The target was a bacterial LysR-type helix-turn-helix protein, possibly represented here by a single domain. Its binding site spanned several helices, a glycine-containing loop and short strands, and the binder was an antibody Fv. Every structure and outcome below was computed by a model, and none was measured.

Target sequence: MDKVAALRAFVAVAEAGGFSSAARRLEMAASSVVRSVDSLEESLGTVLFNRTTRQVTLSEAGATYYSRTKKLLEDLADADDLDRAQAT

Starting Fv: VH: EVQLVESGGGLVQPGGSLRLSCAASGFNFSGNEMNWVRQAPGKGLEWVSYIDSVLYVIYYADSVKGRFTISRDNAKNSLYLQMNSLRAEDTAVYYCARETTVHLDSKLYLLMDYWGQGTLVTVSS VL: DIVMTQSPLSLPVTPGEPASISCRSSQSLLNDFGNNALDWYLQKPGQSPQLLIYLVSNRFSGVPDRFSGSGSGTDFTLKISRVEAEDVGVYYCMQNLEFKTFGQGTRLEIK

The two are predicted to dock like this:
Amino acid sequence: MDKVAALRAFVAVAEAGGFSSAARRLEMAASSVVRSVDSLEESLGTVLFNRTTRQVTLSEAGATYYSRTKKLLEDLADADDLDRAQAT
Amino acid sequence: EVQLVESGGGLVQPGGSLRLSCAASGFNFSGNEMNWVRQAPGKGLEWVSYIDSVLYVIYYADSVKGRFTISRDNAKNSLYLQMNSLRAEDTAVYYCARETTVHLDSKLYLLMDYWGQGTLVTVSS
Amino acid sequence: DIVMTQSPLSLPVTPGEPASISCRSSQSLLNDFGNNALDWYLQKPGQSPQLLIYLVSNRFSGVPDRFSGSGSGTDFTLKISRVEAEDVGVYYCMQNLEFKTFGQGTRLEIK
């Protein structure tokens, strides 16, 4: 499992309000987004989304994980910004 | 206190270029999606472009695709819009707007909660 | 692309009376999470737009409770129960499902 890609898929689904919308934003197949989130939940041993036939919501674990992983992705993006040294 | 301040607007001839800047302060800029939205004089709002900071996603309205480039410099807390091959119909006030997350009953949603004051771009002979 | 259509485009209102603004989308705004991604903005004269309502019916911080939103799918309504002088401006609906598209705007004015 590509962990960073799975985290991006999870964050995108949470923010876009759906797997199809997240897939469009990431330019990925919807099935690939679903599999990435499923693999992440399996790896963590918990569900991140409560999924019913009517709707999907963040679980309590999902809400906590969203906040933590959004921060991790921010820090990764900051680390990738090699021009940042100019701002100090 | 959150602030967004646009600059770089002015008068330019058709076919010319301008670079708009949006200086952010009072929040963690690097974690927010950012938008450019424009408003032609006496007209309605038109979304122009968006950039996120963590998913590496950039999008443009069809009317500007290929001519405008959105970028950001997180170290300088700044958003940019490079506008090339300008046309008369690009005449507008250009706003930058941040997106922020709200949580509603275990649901997450992003909304544009702060807009700058705008900078006027006039494309005229 | 999703087209947003507002009516009326001009809305003169007597102070103290209700006002209603309609917004229609060319496609359903319902996402997979069961949310309709429809927001309302107000642009007062000489100001930048400000968020009023998000997700159809949720008032943003500081928005008076005389503002309410309703609707689902493709049909949405903003209501002001008693219009005040400070409510003058242009009201925009915006879809937030496939990036962002604004309606044409409804100019609310006191007659």

Numbering runs sequentially along each chain and follows no antibody scheme. Binder residues are marked HC (heavy chain) or LC (light chain), and unmarked residues are the target's. Initially, LC CDR1 lay along the Gly17 loop, HC CDR3 reached Leu58 and Tyr66, and HC CDR2 rested against Arg8, Ala12 and the helix bearing Lys70 and Glu74.

In trial 1, HC Leu55Met + HC Leu108Phe + LC Asp32Asn made predicted binding much weaker than that of the starting design. HC Leu55 had packed against Arg8 and Ala12, HC Leu108 against Glu15, Leu58 and Tyr66, and LC Asp32 had hydrogen-bonded to the Gly17 and Phe19 backbone. The variant could not be placed reliably, so the cause remained unresolved.

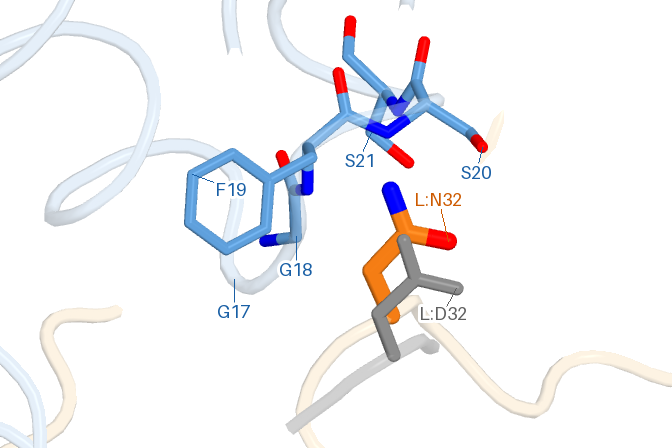
LC Asp32Asn, laid onto the earlier pose near Gly17 to Ser21, with the old side chain gray, the new one orange and target residues blue. Here and below, any dashes link polar atoms that lie close in one sampled model; a bond that most other predictions lack is treated as absent in the text.

Trial 2, HC Lys107Ser + HC Leu108Trp + LC Phe33Met, had a strongly negative predicted effect, again with no dependable pose. HC Lys107 had only grazed the target, whereas LC Phe33 had rested on Gly17, Phe49, Val56 and Thr57. Losing that ring, or crowding HC position 108 with an aromatic as in trial 1, may have been responsible.

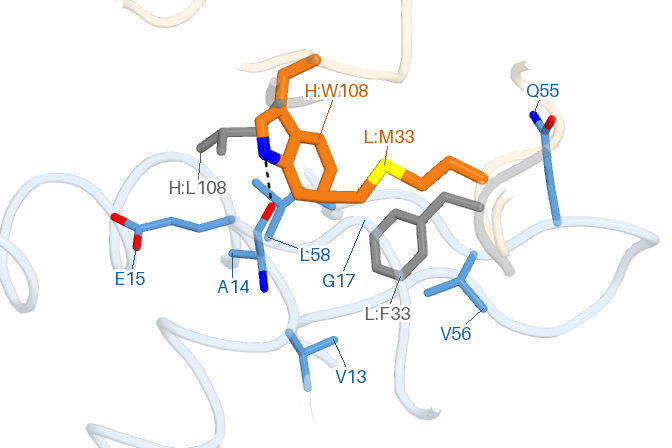
LC Phe33Met and HC Leu108Trp with Val13, Gly17, Val56 and Leu58.

HC Ser30Arg + HC Lys107Arg + LC Asn31Arg, in trial 3, was predicted to strengthen binding greatly and became the running best. In CDR1, HC Ser30 had hardly reached Asp78, but arginine formed a salt bridge with it and hydrogen-bonded to the Glu74 backbone. HC Arg107 bonded to Gln55 and packed against Thr57, while LC Arg31 kept the contact with Gly17. A long cation suits the acidic helix face, although the gain belonged to the three mutations together.

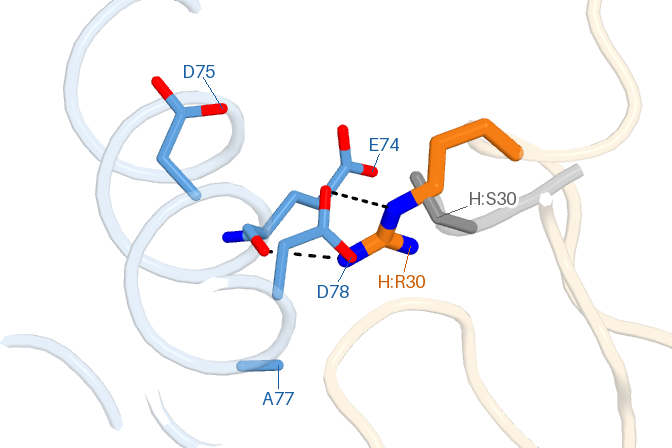
HC Ser30Arg beside Glu74, Asp75, Ala77 and Asp78.

With LC Asp32Glu + LC Asn35Gln in trial 4, predicted binding was stronger, and both mutations were carried forward. LC Glu32 retained the bonds to Gly17 and Phe19, gave up one to Val56, and added bonds to the backbone and side chain of Ser20. The extra methylene probably brought the carboxylate within reach of these donors. LC position 35 made no lasting contact in either form, though an indirect contribution was possible.

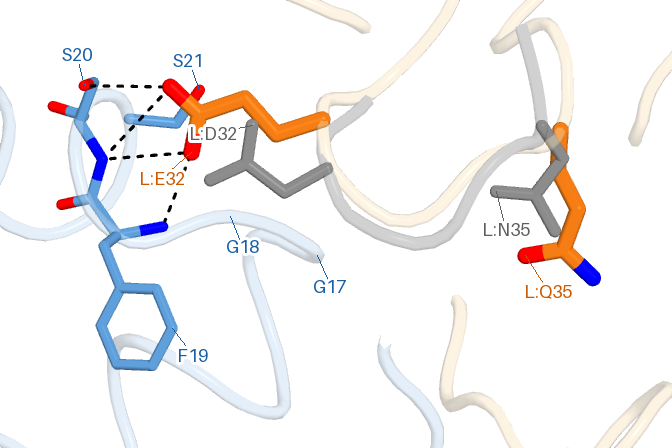
LC Asp32Glu and LC Asn35Gln, shown with Gly17 to Ser21.

Trial 5 restored two starting residues, HC Arg107Lys + LC Arg31Asn, and the variant was far less likely to bind, by the model. At least one of these arginines therefore appeared important. The local contacts did not show why, since HC Lys107 still met Thr57 and bonded to Gln55, and LC Asn31 packed on Gly17. Nearby, however, LC Glu32 and LC Phe33 lost some packing against the loop.

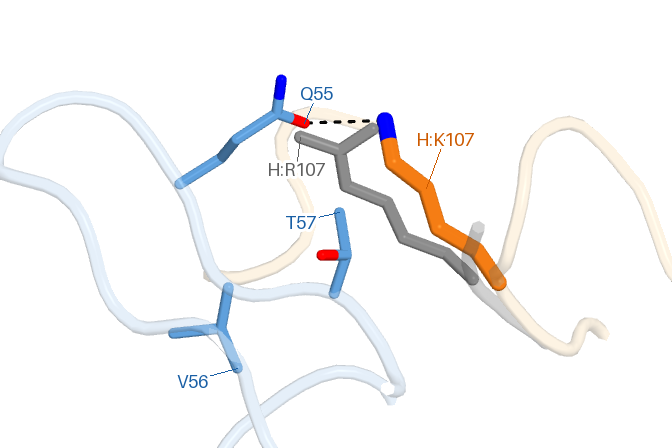
HC Arg107Lys near Gln55, Val56 and Thr57.

For HC Arg30Lys + HC Leu110Pro + LC Phe33Leu, in trial 6, the predicted effect was strongly negative. HC Lys30 kept the salt bridge to Asp78 but lost Glu74 and Asp75. HC Pro110 nearly withdrew from Glu15, and LC Leu33 no longer reached Gly18 or Phe19. All three positions lost contact, and proline may also have distorted HC CDR3.

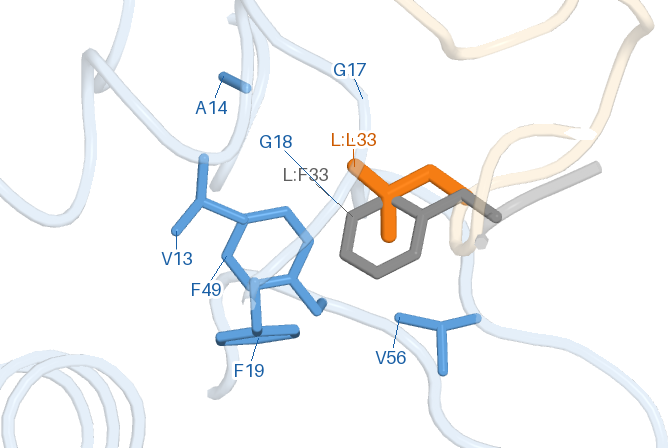
LC Phe33Leu among Val13, Gly17, Gly18, Phe19, Phe49 and Val56.

Trial 7, HC Val54Thr + HC Asp105Glu + LC Phe33Trp, was predicted to weaken binding. HC Thr54 lost the packing on Glu74 and the backbone bond to Arg8, while HC position 105 stayed marginal. LC Trp33 preserved most of the phenylalanine contacts, exchanging Phe19 for Ala14, so a larger ring could be accommodated but brought no evident benefit.

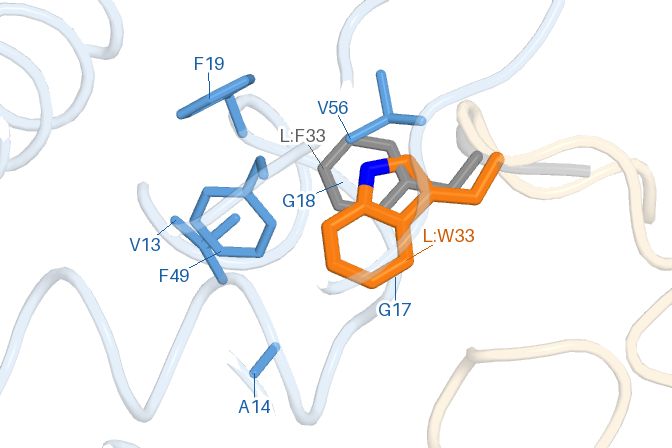
LC Phe33Trp with Val13, Ala14, Gly17, Phe19, Phe49 and Val56.

Predicted binding was much weaker after HC Arg107Gln + HC Leu110Tyr in trial 8. HC Gln107 kept the packing on Thr57 and bonded to the Val56 backbone. HC Tyr110 added hydrogen bonds to Glu15 and Lys70, where leucine had simply packed against Glu15. These gains did not explain the result, which may have reflected the lost charge or the added bulk.

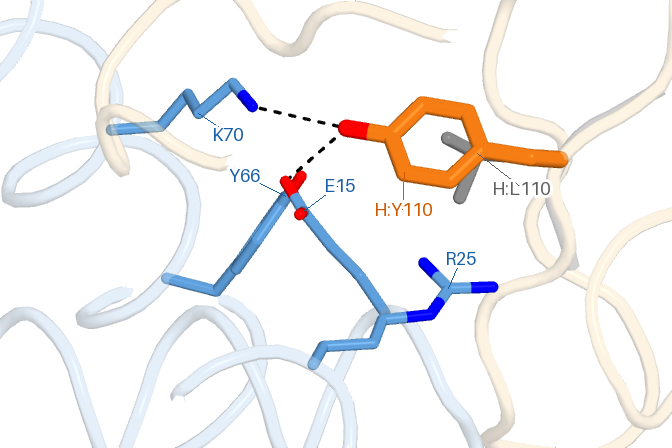
HC Leu110Tyr near Glu15, Tyr66 and Lys70.

In trial 9, HC Val54His + HC Tyr59Lys + HC His103Gln had a positive predicted effect and became the running best. HC His54 kept the packing on Lys70, Leu73 and Glu74 and hydrogen-bonded to Glu15, which a valine side chain cannot do. HC Lys59 traded a bond to the Arg24 backbone for a salt bridge with Glu27 and packing on Arg25. HC position 103 remained peripheral. The two CDR2 mutations, each engaging an acidic residue, were the likelier contributors.

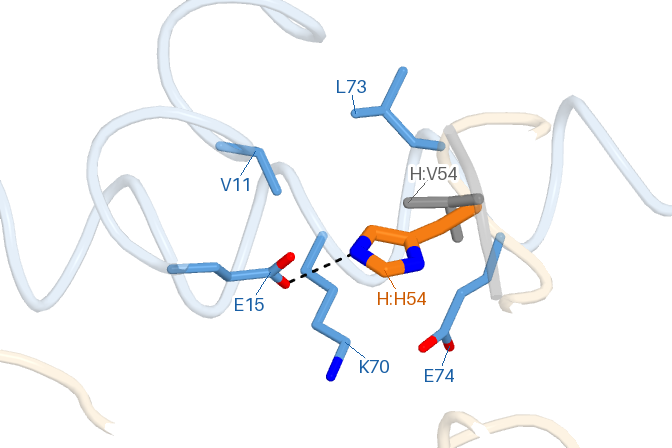
HC Val54His among Val11, Glu15, Lys70, Leu73 and Glu74.

HC Leu55Gln + LC Glu32Trp + LC Phe33Val, trial 10, was predicted to weaken binding greatly. HC Gln55 left the patch formed by Arg8, Val11 and Ala12. Both LC residues abandoned the Gly17 loop, with LC Trp32 moving to Gln55 and Val56 and LC Val33 to Arg54. The shifted pose suggested that the replaced residues had helped to anchor the Fv.

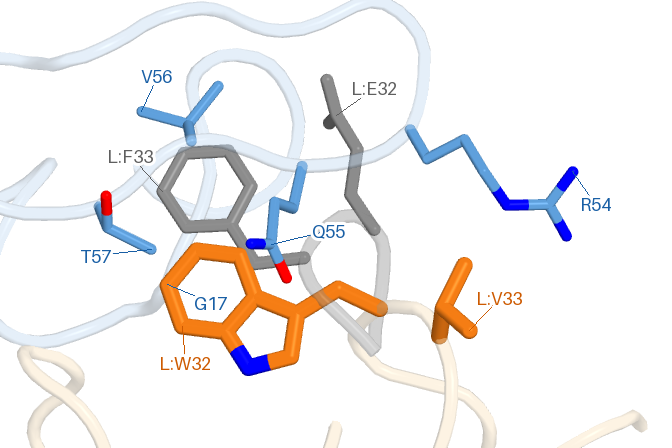
LC Glu32Trp and LC Phe33Val, with the old binder laid onto the new pose, near Gly17 and Arg54 to Thr57.

Trial 11, HC Arg30Lys + HC Gly31Lys + HC Lys59Arg, left predicted binding essentially unchanged and was not retained. HC Arg30 had bridged Glu74, Asp75 and Asp78, whereas lysine reached only Asp75, but HC Lys31 took over Glu74. HC Arg59 preserved the salt bridge to Glu27. Two lysines may thus have covered for one arginine, implying some freedom in how positive charge was presented.

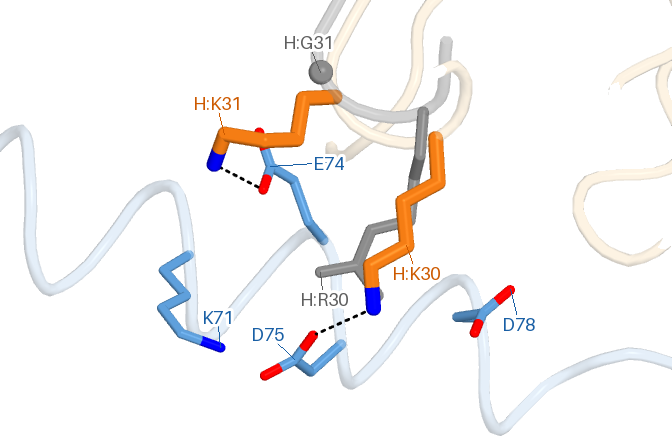
HC Arg30Lys and HC Gly31Lys facing Lys71, Glu74, Asp75 and Asp78.

The predicted effect of HC Arg107Lys + LC Arg31Asn + LC Phe60Tyr, in trial 12, was negative. HC Lys107 lost the arginine's bond to the Val56 backbone and LC Asn31 lost one to the Ala16 backbone, while LC position 60 stayed clear of the target. This agreed with trial 5, and guanidinium groups may be better placed to reach these carbonyls.

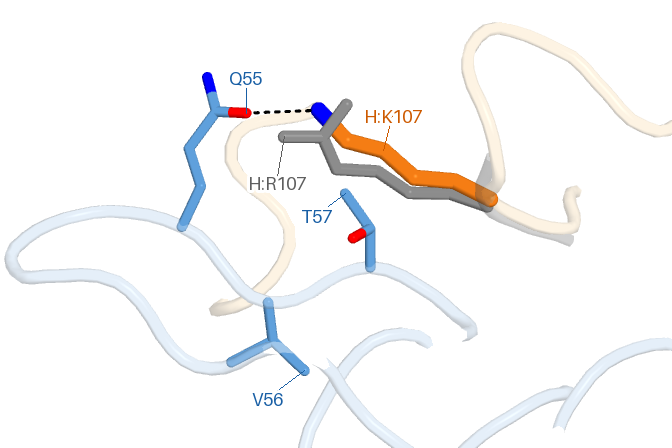
HC Arg107Lys alongside Gln55, Val56 and Thr57.

Trial 13, HC Arg107Ala + HC Leu108Met + LC Glu32Ile, gave a design less likely to bind, by the model. HC Ala107 lost all steady contact with Gln55 to Thr57, and HC Met108 kept Leu58 and Tyr66 but lost Ala14. LC Ile32 packed broadly against the loop but lacked the bonds to Phe19 and Ser20. Added nonpolar contact apparently did not offset these losses.

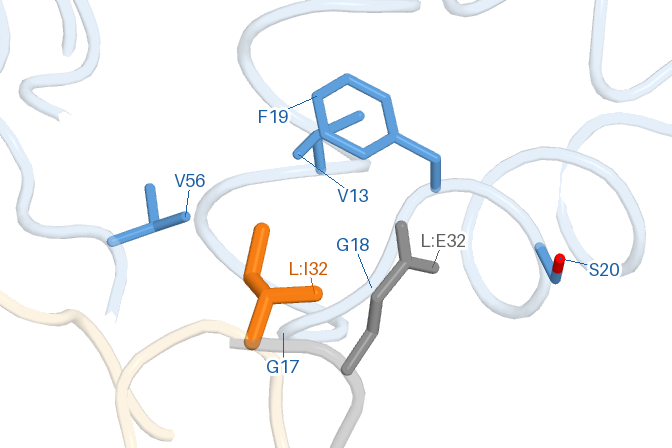
LC Glu32Ile near Gly17, Gly18, Phe19, Ser20 and Val56.

With HC Gly31Thr + LC Glu32Asp + LC Phe33Leu in trial 14, predicted binding was far weaker. HC Thr31 packed on Glu74 but lost the backbone bond to Lys70, and neighbouring HC Arg30 lost its hold on Glu74. LC Asp32 kept the loop hydrogen bonds but no longer packed on Phe19, and LC Leu33 lost Gly18. Several modest losses may have accumulated.

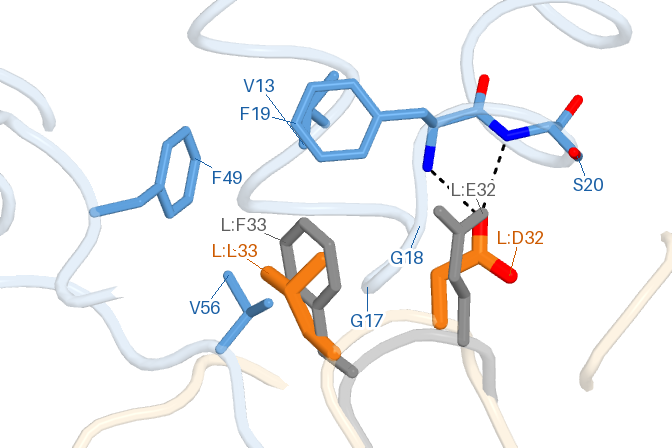
LC Phe33Leu and LC Glu32Asp with Val13, Gly17 to Ser20, Phe49 and Val56.

HC Gly31Ser + HC His54Tyr + LC Leu97Asn, in trial 15, had a neutral predicted effect and was set aside. HC Tyr54 reproduced the histidine contacts, including the bond to Glu15, and added Val11. HC Ser31 kept the bond to Lys70 and gained one to Glu74, but HC Arg30 lost two salt bridges. LC position 97 stayed at the fringe, and the gains and losses plausibly cancelled.

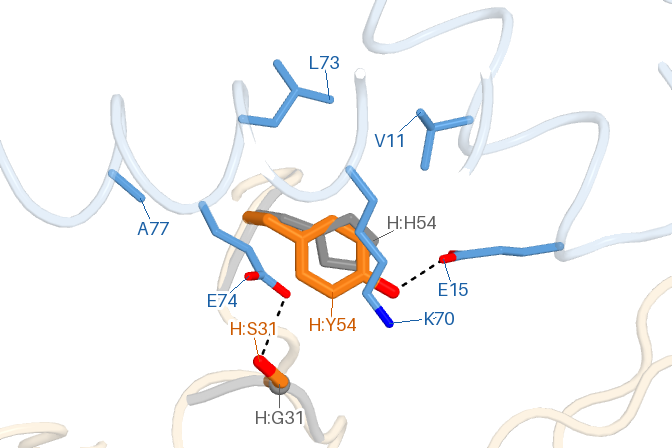
HC His54Tyr and HC Gly31Ser with Val11, Glu15, Lys70, Leu73 and Glu74.

In trial 16, LC Arg31Leu + LC Phe33Arg + LC Phe99Ile was predicted to weaken binding sharply. LC Leu31 lost the bond to Ala16, and LC Ile99, in CDR3, lost the packing on Arg25. LC Arg33 retained only its backbone bond to Gly17, consistent with a charged side chain being ill suited to the nonpolar surface of Val13, Phe49 and Val56.

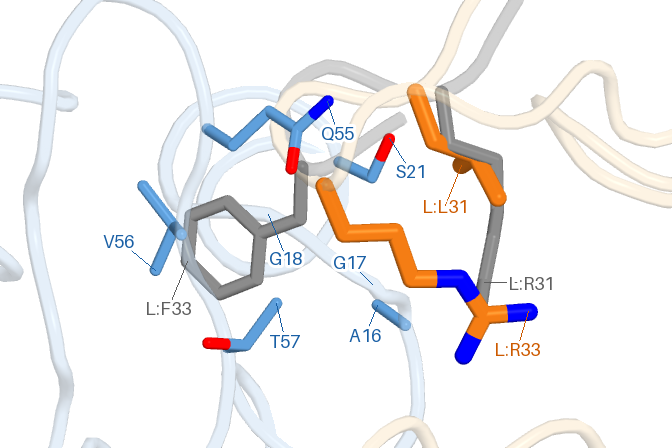
LC Phe33Arg and LC Arg31Leu near Ala16, Gly17, Gly18 and Val56.

Trial 17, HC Asp105Ser + LC Phe33Gln, had a negative predicted effect. HC Asp105 had only brushed Thr57, and serine made no steady contact. LC Gln33 held on to Gly17 but lost Val13, Gly18, Phe19, Phe49 and Val56, making the missing ring the more probable cause.

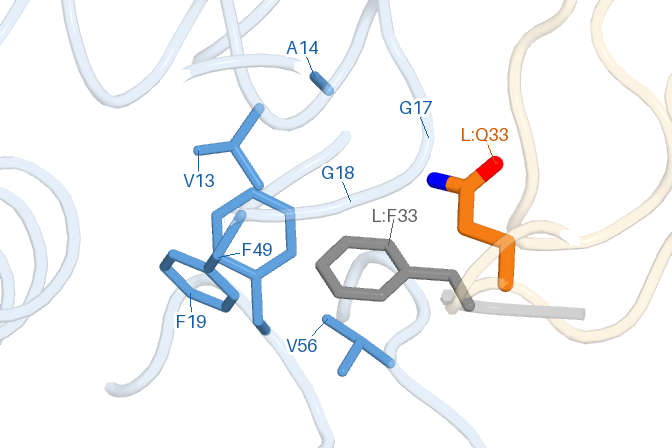
LC Phe33Gln with Val13, Gly17, Phe19, Phe49 and Val56.

The best design overall was that of trial 9, with a confidently modelled interface and far stronger predicted binding than the start. It carried HC Ser30Arg + HC Val54His + HC Tyr59Lys + HC His103Gln + HC Lys107Arg + LC Asn31Arg + LC Asp32Glu + LC Asn35Gln.

Final Fv: VH: EVQLVESGGGLVQPGGSLRLSCAASGFNFRGNEMNWVRQAPGKGLEWVSYIDSHLYVIKYADSVKGRFTISRDNAKNSLYLQMNSLRAEDTAVYYCARETTVQLDSRLYLLMDYWGQGTLVTVSS VL: DIVMTQSPLSLPVTPGEPASISCRSSQSLLREFGQNALDWYLQKPGQSPQLLIYLVSNRFSGVPDRFSGSGSGTDFTLKISRVEAEDVGVYYCMQNLEFKTFGQGTRLEIK

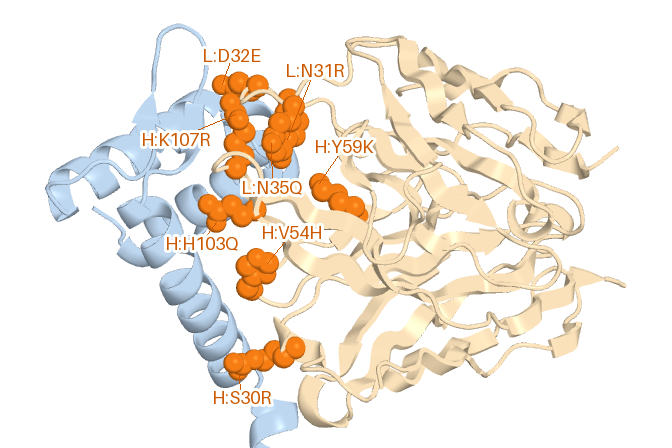
The final complex, with the target pale blue, the binder pale orange and side chains that differ from the start as orange spheres.

Because mutations were always combined, the preferences at single positions were inferred. The predictions favored positive charge at HC 30 against Glu74, Asp75 and Asp78, and at HC 59 against Glu27. They favored a hydrogen-bonding ring, histidine or tyrosine, at HC 54 between Glu15 and Leu73, and arginines at HC 107 and LC 31 facing the target backbone. The Gly17 loop was best served by glutamate at LC 32, bonding to Phe19 and Ser20, and by phenylalanine at LC 33, covering Val13, Phe49 and Val56. Every variant that replaced LC Phe33, or the leucines at HC 55, 108 and 110, had weaker predicted binding. The changes to avoid were therefore aliphatic or polar residues at LC 33, hydrophobic ones at LC 32, aromatics at HC 108, and removal of the HC 107 and LC 31 arginines together.